# Fitting a minibinder to a Miltoncostaea nitroreductase/quinone reductase family protein

The surface this binder covered combined a hydrophobic patch near the target's N-terminus, an acidic stretch beside it, and a neighbouring region of polar loops. The binder had 71 residues and met it with its first helix, third helix and C-terminal tail.

Target sequence: MGMDFTGWNRAVIEEFRANGGHVEEFATRPLVILHSVGAKSGKERLNPLMHLKEDGAIVVFASRAGEDAHPDWYYNVKANPEVEVELGDRTVRGRAEEVTGDERDRIWEEMKTKYPQFAEYEAATSRVIPVVRIHLQG

Starting binder: QLLFGETEAEYERRLMRRMKRRLRAFIEANFGRRDPALARAKIRAVERMNLPQLKRLFFILLDHADEDDDR

The predicted pose of the binder on its target:
């Protein structure tokens, strides 16, 4: 049975919004807030996520700290790829696309190089951690 | 970020106090009513952590956190 992160996420989101995207405990790991539609519930779901920036896009990682199951937000964006992203200073619409193959592997290596903790997540599971590009429409 | 007149060491201690406060709140929310003895043990463990240990735990919890959706 998983832990309840409702209060944790709310506190992170409130600070993010109040401070233009800055959350002191995560100052060296810039965050976005992903808005997705729950695949079963149809409700709006909010996830503060680490990311890499690309021209016209961001990349997020369904790592779930190396747990053997994909996070719910991954399934949500697969079911409904039309999303919104809070970047700190603005909220933009986006379209999610899973990155696969050699391109996925190159981006994954970049993430592990920049944040070695992601190599630990990879080692903790046999699951292939999905890499998701969000094309920004702003 | 450093406050006016604050040394790096003072900033780090202030950041650590803030991080421990948030972890205590998380532990209380998840264990405090169900298993108070376990909650106290986890809080004691957090109180002993240094800044690198706290940062590692914060990043694990951030990345583990997911909204309560059945997908």

In the starting model, the binder's first helix faced target Glu15, Glu24 and Glu25. Both helices contacted the patch formed by target Met3, Phe5, Trp8 and Phe26, and the tail reached toward target Arg45 and Asp72.

All structures and effects on binding here were computed from a model's view of the interface, not measured. Every change was made in the binder, on the best design so far.

## 1. Leu23→Phe + Asp69→Leu

Introducing Leu23→Phe + Asp69→Leu weakened predicted binding. Binder Phe23 touched target Trp8 just as leucine had. Binder Leu69 gave up the aspartate's salt bridge to target Arg45 and lay against target Thr6, Asn9 and Ile13 instead, probably a poor exchange.

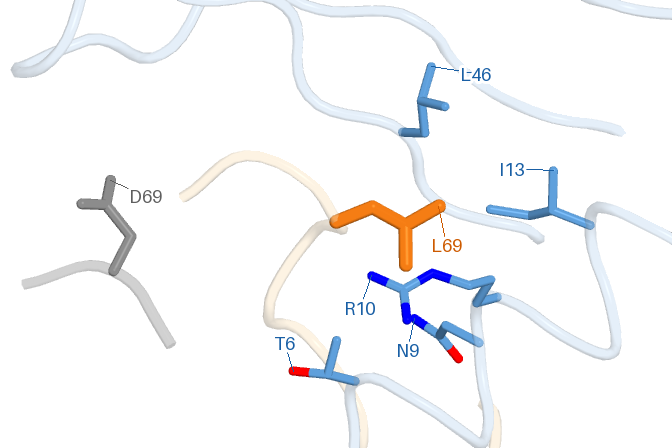
Asp69→Leu near target Thr6, Asn9 and Ile13, with the old binder overlaid on the new pose (old side chain gray, new one orange, target residues blue). These views use one predicted model apiece and draw its polar contacts as dashes; the description keeps to bonds found in a majority of the models.

## 2. Leu15→Lys + Phe58→Trp + Phe59→Thr

All told, Leu15→Lys + Phe58→Trp + Phe59→Thr was predicted to bind far more weakly. Despite its complementary charge, binder Lys15 hardly reached target Glu24 and Glu25, where leucine had packed. Binder Trp58 kept the old partners, while Thr59 left target Phe26 and hydrogen-bonded to target Arg29. Lost nonpolar contact was a plausible cause.

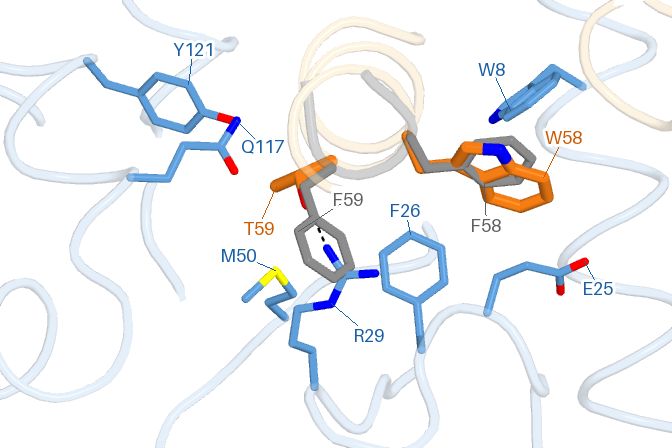
Phe58→Trp and Phe59→Thr among target Trp8, Glu25, Phe26 and Arg29.

## 3. Gln1→Met + Arg71→Met

The computed verdict on Gln1→Met + Arg71→Met was essentially no change. Binder residue 1 bonded to target Glu24 through its backbone, which methionine could do equally well. Binder Met71 settled against target Lys40, which arginine had only grazed, without evident benefit. The starting design stayed in place.

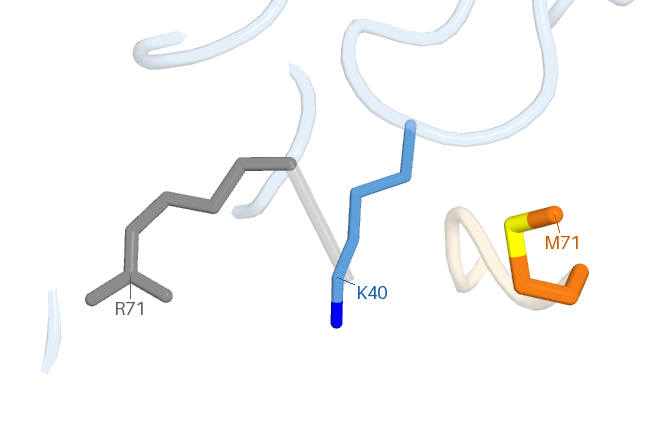
Arg71→Met beside target Lys40, with the old binder overlaid on the new pose.

## 4. Glu67→Phe + Arg71→Leu

Glu67→Phe + Arg71→Leu brought a decline in predicted binding. Both original side chains had made little contact. Binder Phe67 found target Leu46 and Asn47, while Leu71 only brushed target Arg10. Binder Asp66 gained a salt bridge to target Arg64 but lost its hydrogen bond to target Asn47, so the new ring may have displaced a useful polar contact.

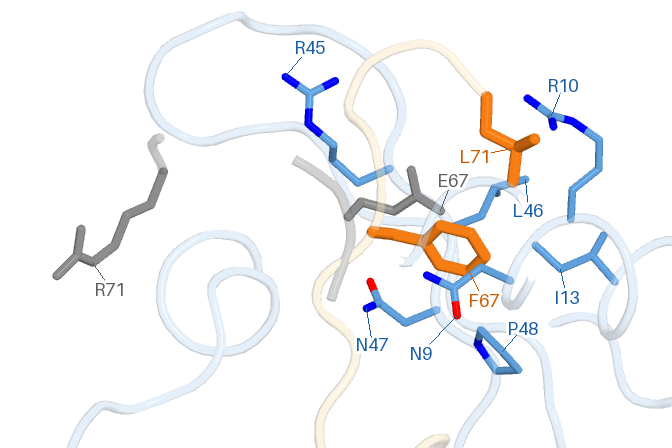
Glu67→Phe and Arg71→Leu near target Arg10, Leu46 and Asn47.

## 5. Leu15→Phe + Arg18→Met + Arg56→Met

With Leu15→Phe + Arg18→Met + Arg56→Met applied, expected binding fell sharply. The model could not place the binder reliably, so its new contacts were unknown. Binder Arg18 had paired with target Glu15 and Glu25, and binder Arg56 with target Glu120. Methionine cannot form those salt bridges, though extra bulk at binder position 15 may also have hurt.

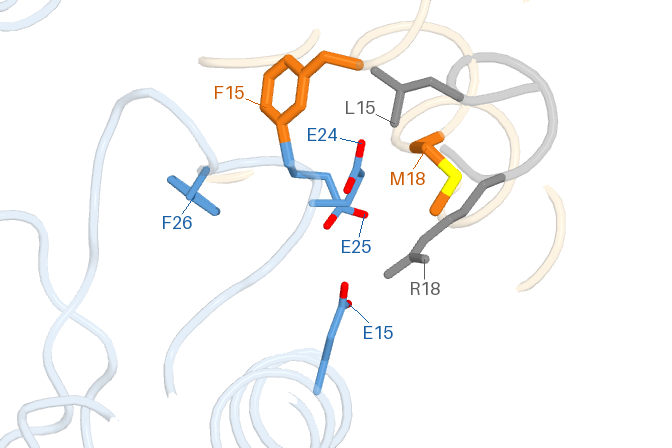
Leu15→Phe and Arg18→Met with target Glu15, Glu24, Glu25 and Phe26.

## 6. Asn30→Asp + Leu61→His + Asp70→Ala

Asn30→Asp + Leu61→His + Asp70→Ala performed far worse in the prediction than the best design so far. Binder Asn30 had packed against target Met3 and Asp4 and bonded to the latter's backbone. Aspartate, lacking the amide donor, nearly lost touch with both. Binder His61 still met target Phe5 and Trp8 but put a polar ring on a greasy surface. Binder position 70 stayed peripheral.

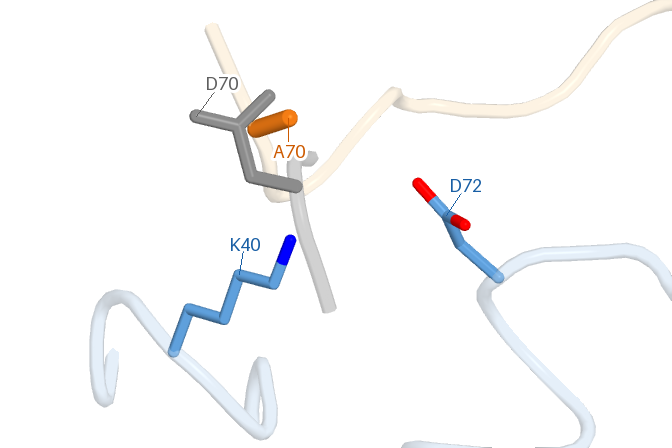
Asp70→Ala near target Lys40 and Asp72.

## 7. Asp66→Glu + Glu67→Asp + Asp70→Asn

Introducing Asp66→Glu + Glu67→Asp + Asp70→Asn improved predicted binding. The longer binder Glu66 kept its hydrogen bonds to target Asn47 and the Asp72 backbone and added the Trp73 backbone. Binder positions 67 and 70 had been nearly idle. Now Asp67 bonded to target Thr6 and the backbone of Phe5 and Thr6, while neutral Asn70 lay against target Arg45 and Asp72.

The tail appeared better anchored, although no single change could take the credit. All three were carried forward.

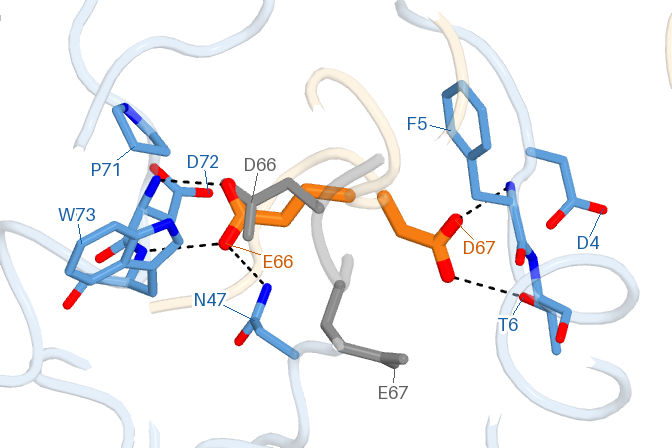
Asp66→Glu and Glu67→Asp among target Phe5, Thr6, Asn47, Asp72 and Trp73.

## 8. Phe26→Ala + Leu61→Met

Overall, Phe26→Ala + Leu61→Met was modelled as binding much more weakly. The binder's Phe26 ring had spanned target Met3, Phe5 and Trp8, whereas alanine scarcely reached Met3. Binder Met61 retained leucine's partners, making the missing ring the likelier cause.

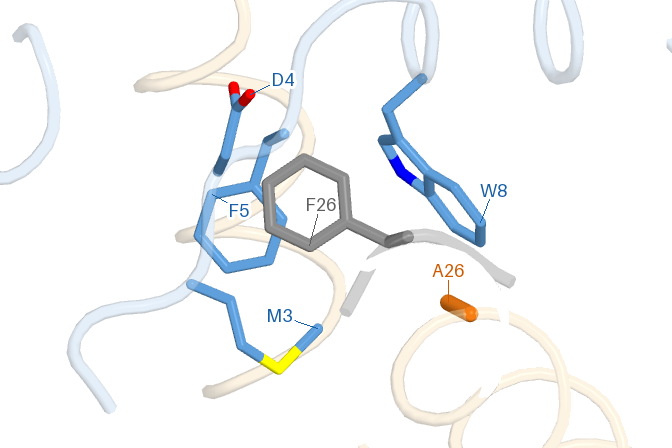
Phe26→Ala facing target Met3, Phe5 and Trp8.

## 9. Gln1→Gly + His64→Arg

For Gln1→Gly + His64→Arg, the computed verdict was an improvement. Binder Gly1 preserved the backbone bond to target Glu24. Binder Arg64 still touched target Phe5 and added a salt bridge to target Glu67, which histidine had only rested against. That pairing probably outweighed its proximity to the target's own Arg64. Both changes were kept.

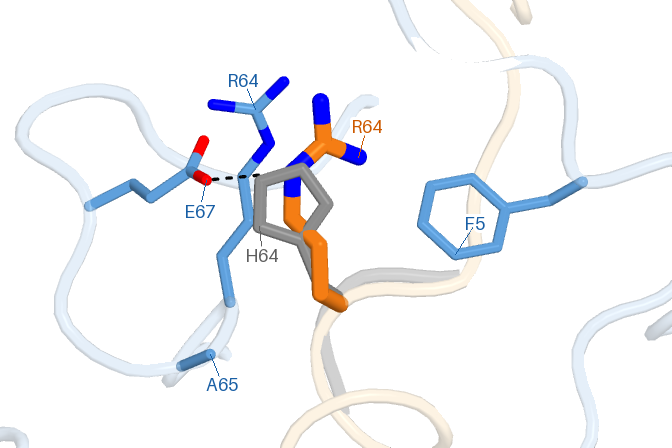
His64→Arg beside target Phe5, Arg64 and Glu67.

## 10. Ala65→Val + Asp67→Gln

Ala65→Val + Asp67→Gln led to a drop in predicted binding. Binder Ala65 had touched target Phe5 and bonded through its backbone to target Asn9, but valine made only glancing contact. Binder Gln67 lost the aspartate's bonds to target Phe5 and Thr6. This stretch seemed to suit short side chains.

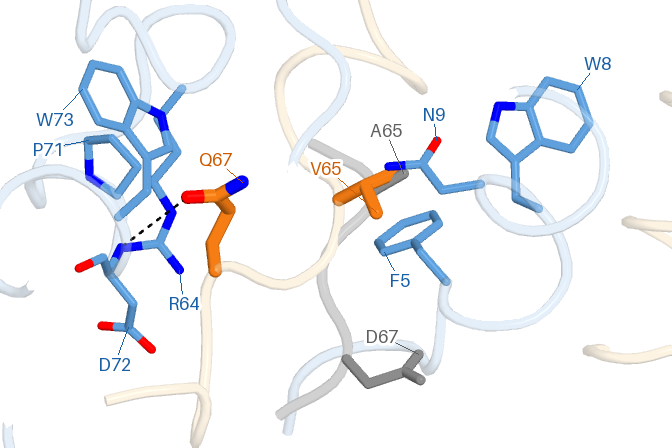
Ala65→Val and Asp67→Gln near target Phe5, Asn9 and Asp72, with the old binder overlaid on the new pose.

## 11. Glu66→Val + Asp67→Gln + Arg71→Gln

Applying Glu66→Val + Asp67→Gln + Arg71→Gln sent expected binding down. Binder Val66 stayed near target Asn47 and Trp73 but could not hydrogen-bond as glutamate had, and Gln67 again left target Thr6. Binder Arg71 had by now formed a salt bridge with target Asp72, which glutamine reduced to hydrogen bonding. Any of these losses could have contributed.

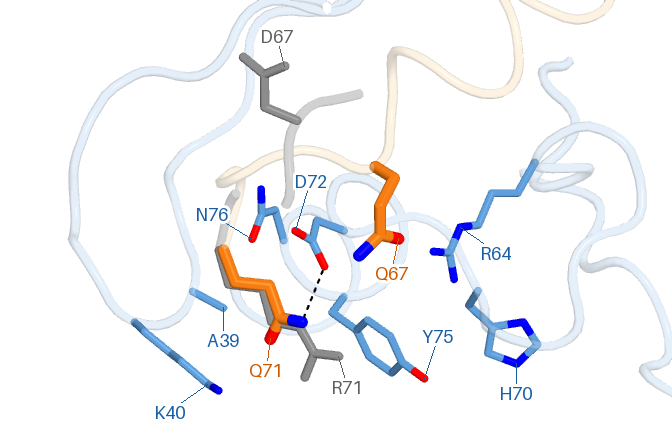
Asp67→Gln and Arg71→Gln near target Lys40, Asp72 and Tyr75.

## 12. Arg64→Tyr + Ala65→Leu

Arg64→Tyr + Ala65→Leu fared worse computationally than the best design so far. Binder Tyr64 touched target Glu67 without the salt bridge and left target Phe5. Binder Leu65 reached target Phe5 and Trp8 but lost the backbone bond to target Asn9. The added hydrophobic contact apparently did not compensate.

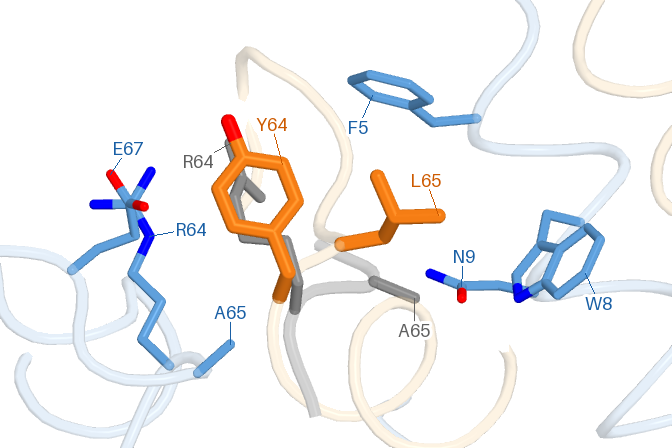
Arg64→Tyr and Ala65→Leu around target Phe5, Trp8, Asn9 and Glu67.

## 13. Phe58→Met + Ala65→Gly

Introducing Phe58→Met + Ala65→Gly strengthened predicted binding. Binder Met58 covered target Trp8, Glu25 and Phe26, as phenylalanine had. Binder Gly65 let go of target Phe5 but kept the bond to target Asn9, and binder Asp63 gained contact with target Phe118. Flexibility may have eased the fit, though the contacts did not clearly explain the gain. Both changes went forward.

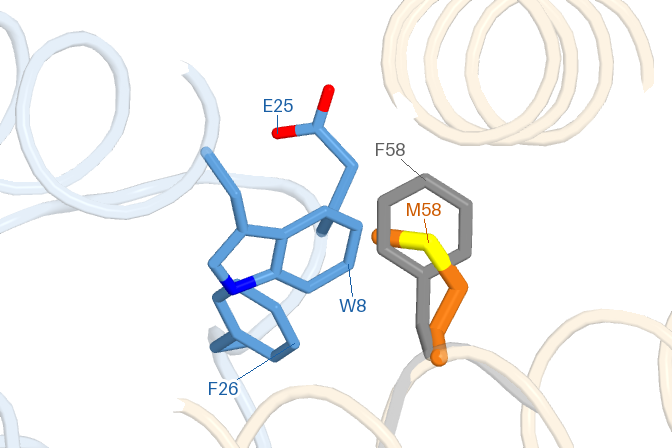
Phe58→Met against target Trp8, Glu25 and Phe26.

## 14. Phe26→Ile + Phe59→Leu

Taken together, Phe26→Ile + Phe59→Leu gave weaker modelled binding. Binder Ile26 held target Trp8 but lost target Met3 and Phe5. Binder Leu59 kept target Phe26 while exchanging target Arg29 for Met50 and Gln117. As with alanine earlier, a smaller residue at binder position 26 seemed unable to cover the patch.

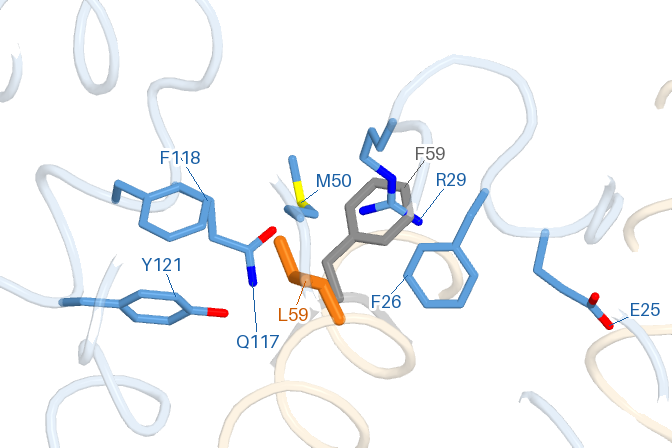
Phe59→Leu among target Phe26, Arg29, Met50 and Gln117.

## 15. Leu61→Val + Glu66→Arg

The predicted verdict on Leu61→Val + Glu66→Arg was weaker binding. Binder Val61 still touched target Phe5 and Trp8. Binder Arg66, however, lost the bonds to target Asn47, Asp72 and Trp73 and ended up near the like-charged target Arg64. Despite the nearby acid, this site apparently favored a hydrogen-bond acceptor.

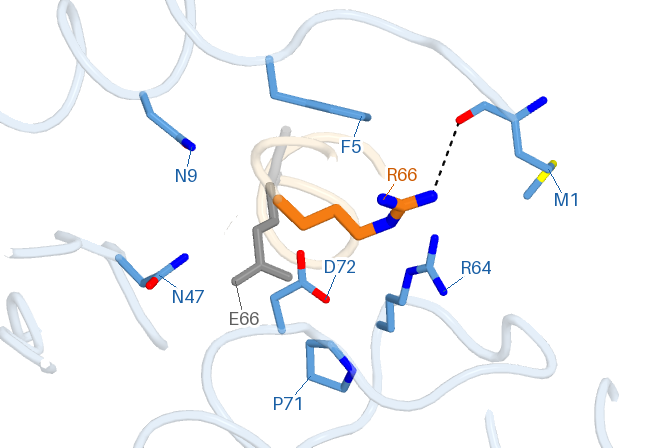
Glu66→Arg near target Asn47, Arg64 and Asp72.

## 16. Tyr11→His + Arg18→Glu + Glu66→Tyr

Tyr11→His + Arg18→Glu + Glu66→Tyr produced a steep decline in computed binding. Binder His11 kept the hydrogen bond to target Glu24 but lost tyrosine's packing. Binder Glu18 replaced the salt bridges to target Glu15 and Glu25 with likely repulsion from Glu25. Binder Tyr66 bonded to target Arg64, abandoning glutamate's network.

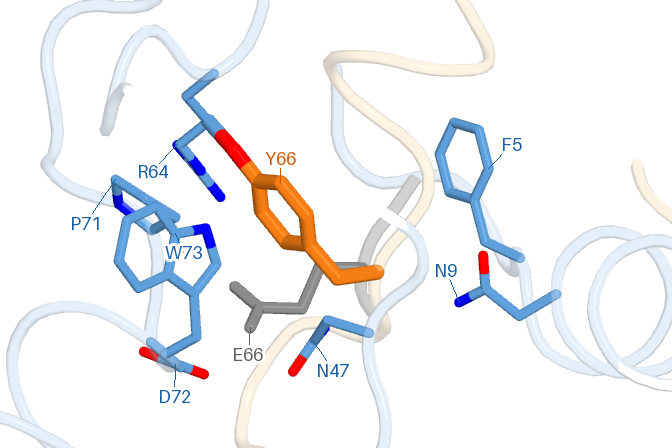
Glu66→Tyr beside target Arg64, Pro71 and Trp73.

## 17. Arg18→His + Phe59→Gln + Leu62→Ile

With Arg18→His + Phe59→Gln + Leu62→Ile applied, expected binding went down. Binder His18 offered target Glu15 and Glu25 only hydrogen bonds in place of salt bridges. Binder Gln59 bonded to target Arg29 but left target Phe26, and binder Ile62 traded target Leu31 and Met50 for Val12. Binder Asp63 also lost its hydrogen bonds to target residues 63–65, perhaps because the helix shifted.

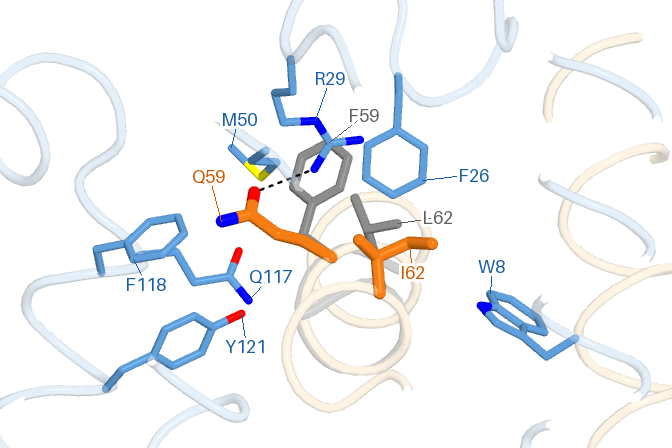
Phe59→Gln and Leu62→Ile around target Phe26, Arg29, Met50 and Gln117.

## The resulting design

Candidate 13 was the best overall, with a confidently modelled interface and far better predicted binding than the start. It carried Gln1→Gly + Phe58→Met + His64→Arg + Ala65→Gly + Asp66→Glu + Glu67→Asp + Asp70→Asn.

Final binder: GLLFGETEAEYERRLMRRMKRRLRAFIEANFGRRDPALARAKIRAVERMNLPQLKRLMFILLDRGEDDDNR

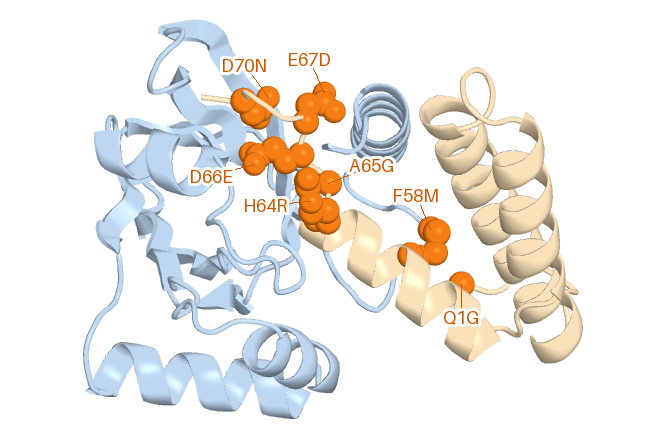
The final complex, with the target pale blue, the binder pale orange and side chains that differ from the start as orange spheres.

## What the target wants from a binder

Changes always came in groups, so single-position preferences remain inferences. Over the target's hydrophobic patch, the predictions favored binder Phe26 and Phe59, flexible Met58, and leucines at 61 and 62, with Asn30 bonding to the target Asp4 backbone. Facing the target's acidic stretch, they favored binder Arg18, with Tyr11 and Leu15 packed alongside. Binder Arg22 supplied further salt bridges there but was never varied.

The predicted gains clustered at the end of the third helix and in the tail. There the models favored binder Arg64 to pair with target Glu67, a tiny residue at 65, Glu66 and Asp67 to accept hydrogen bonds from target side chains and backbone, and neutral Asn70 beside target Asp72.

The predictions argued against shrinking the binder's aromatics at 26 and 59, removing or reversing its charge at 18, adding bulk at 65, and trading the hydrogen-bonding acids at 66 and 67 for hydrophobic, basic or amide side chains.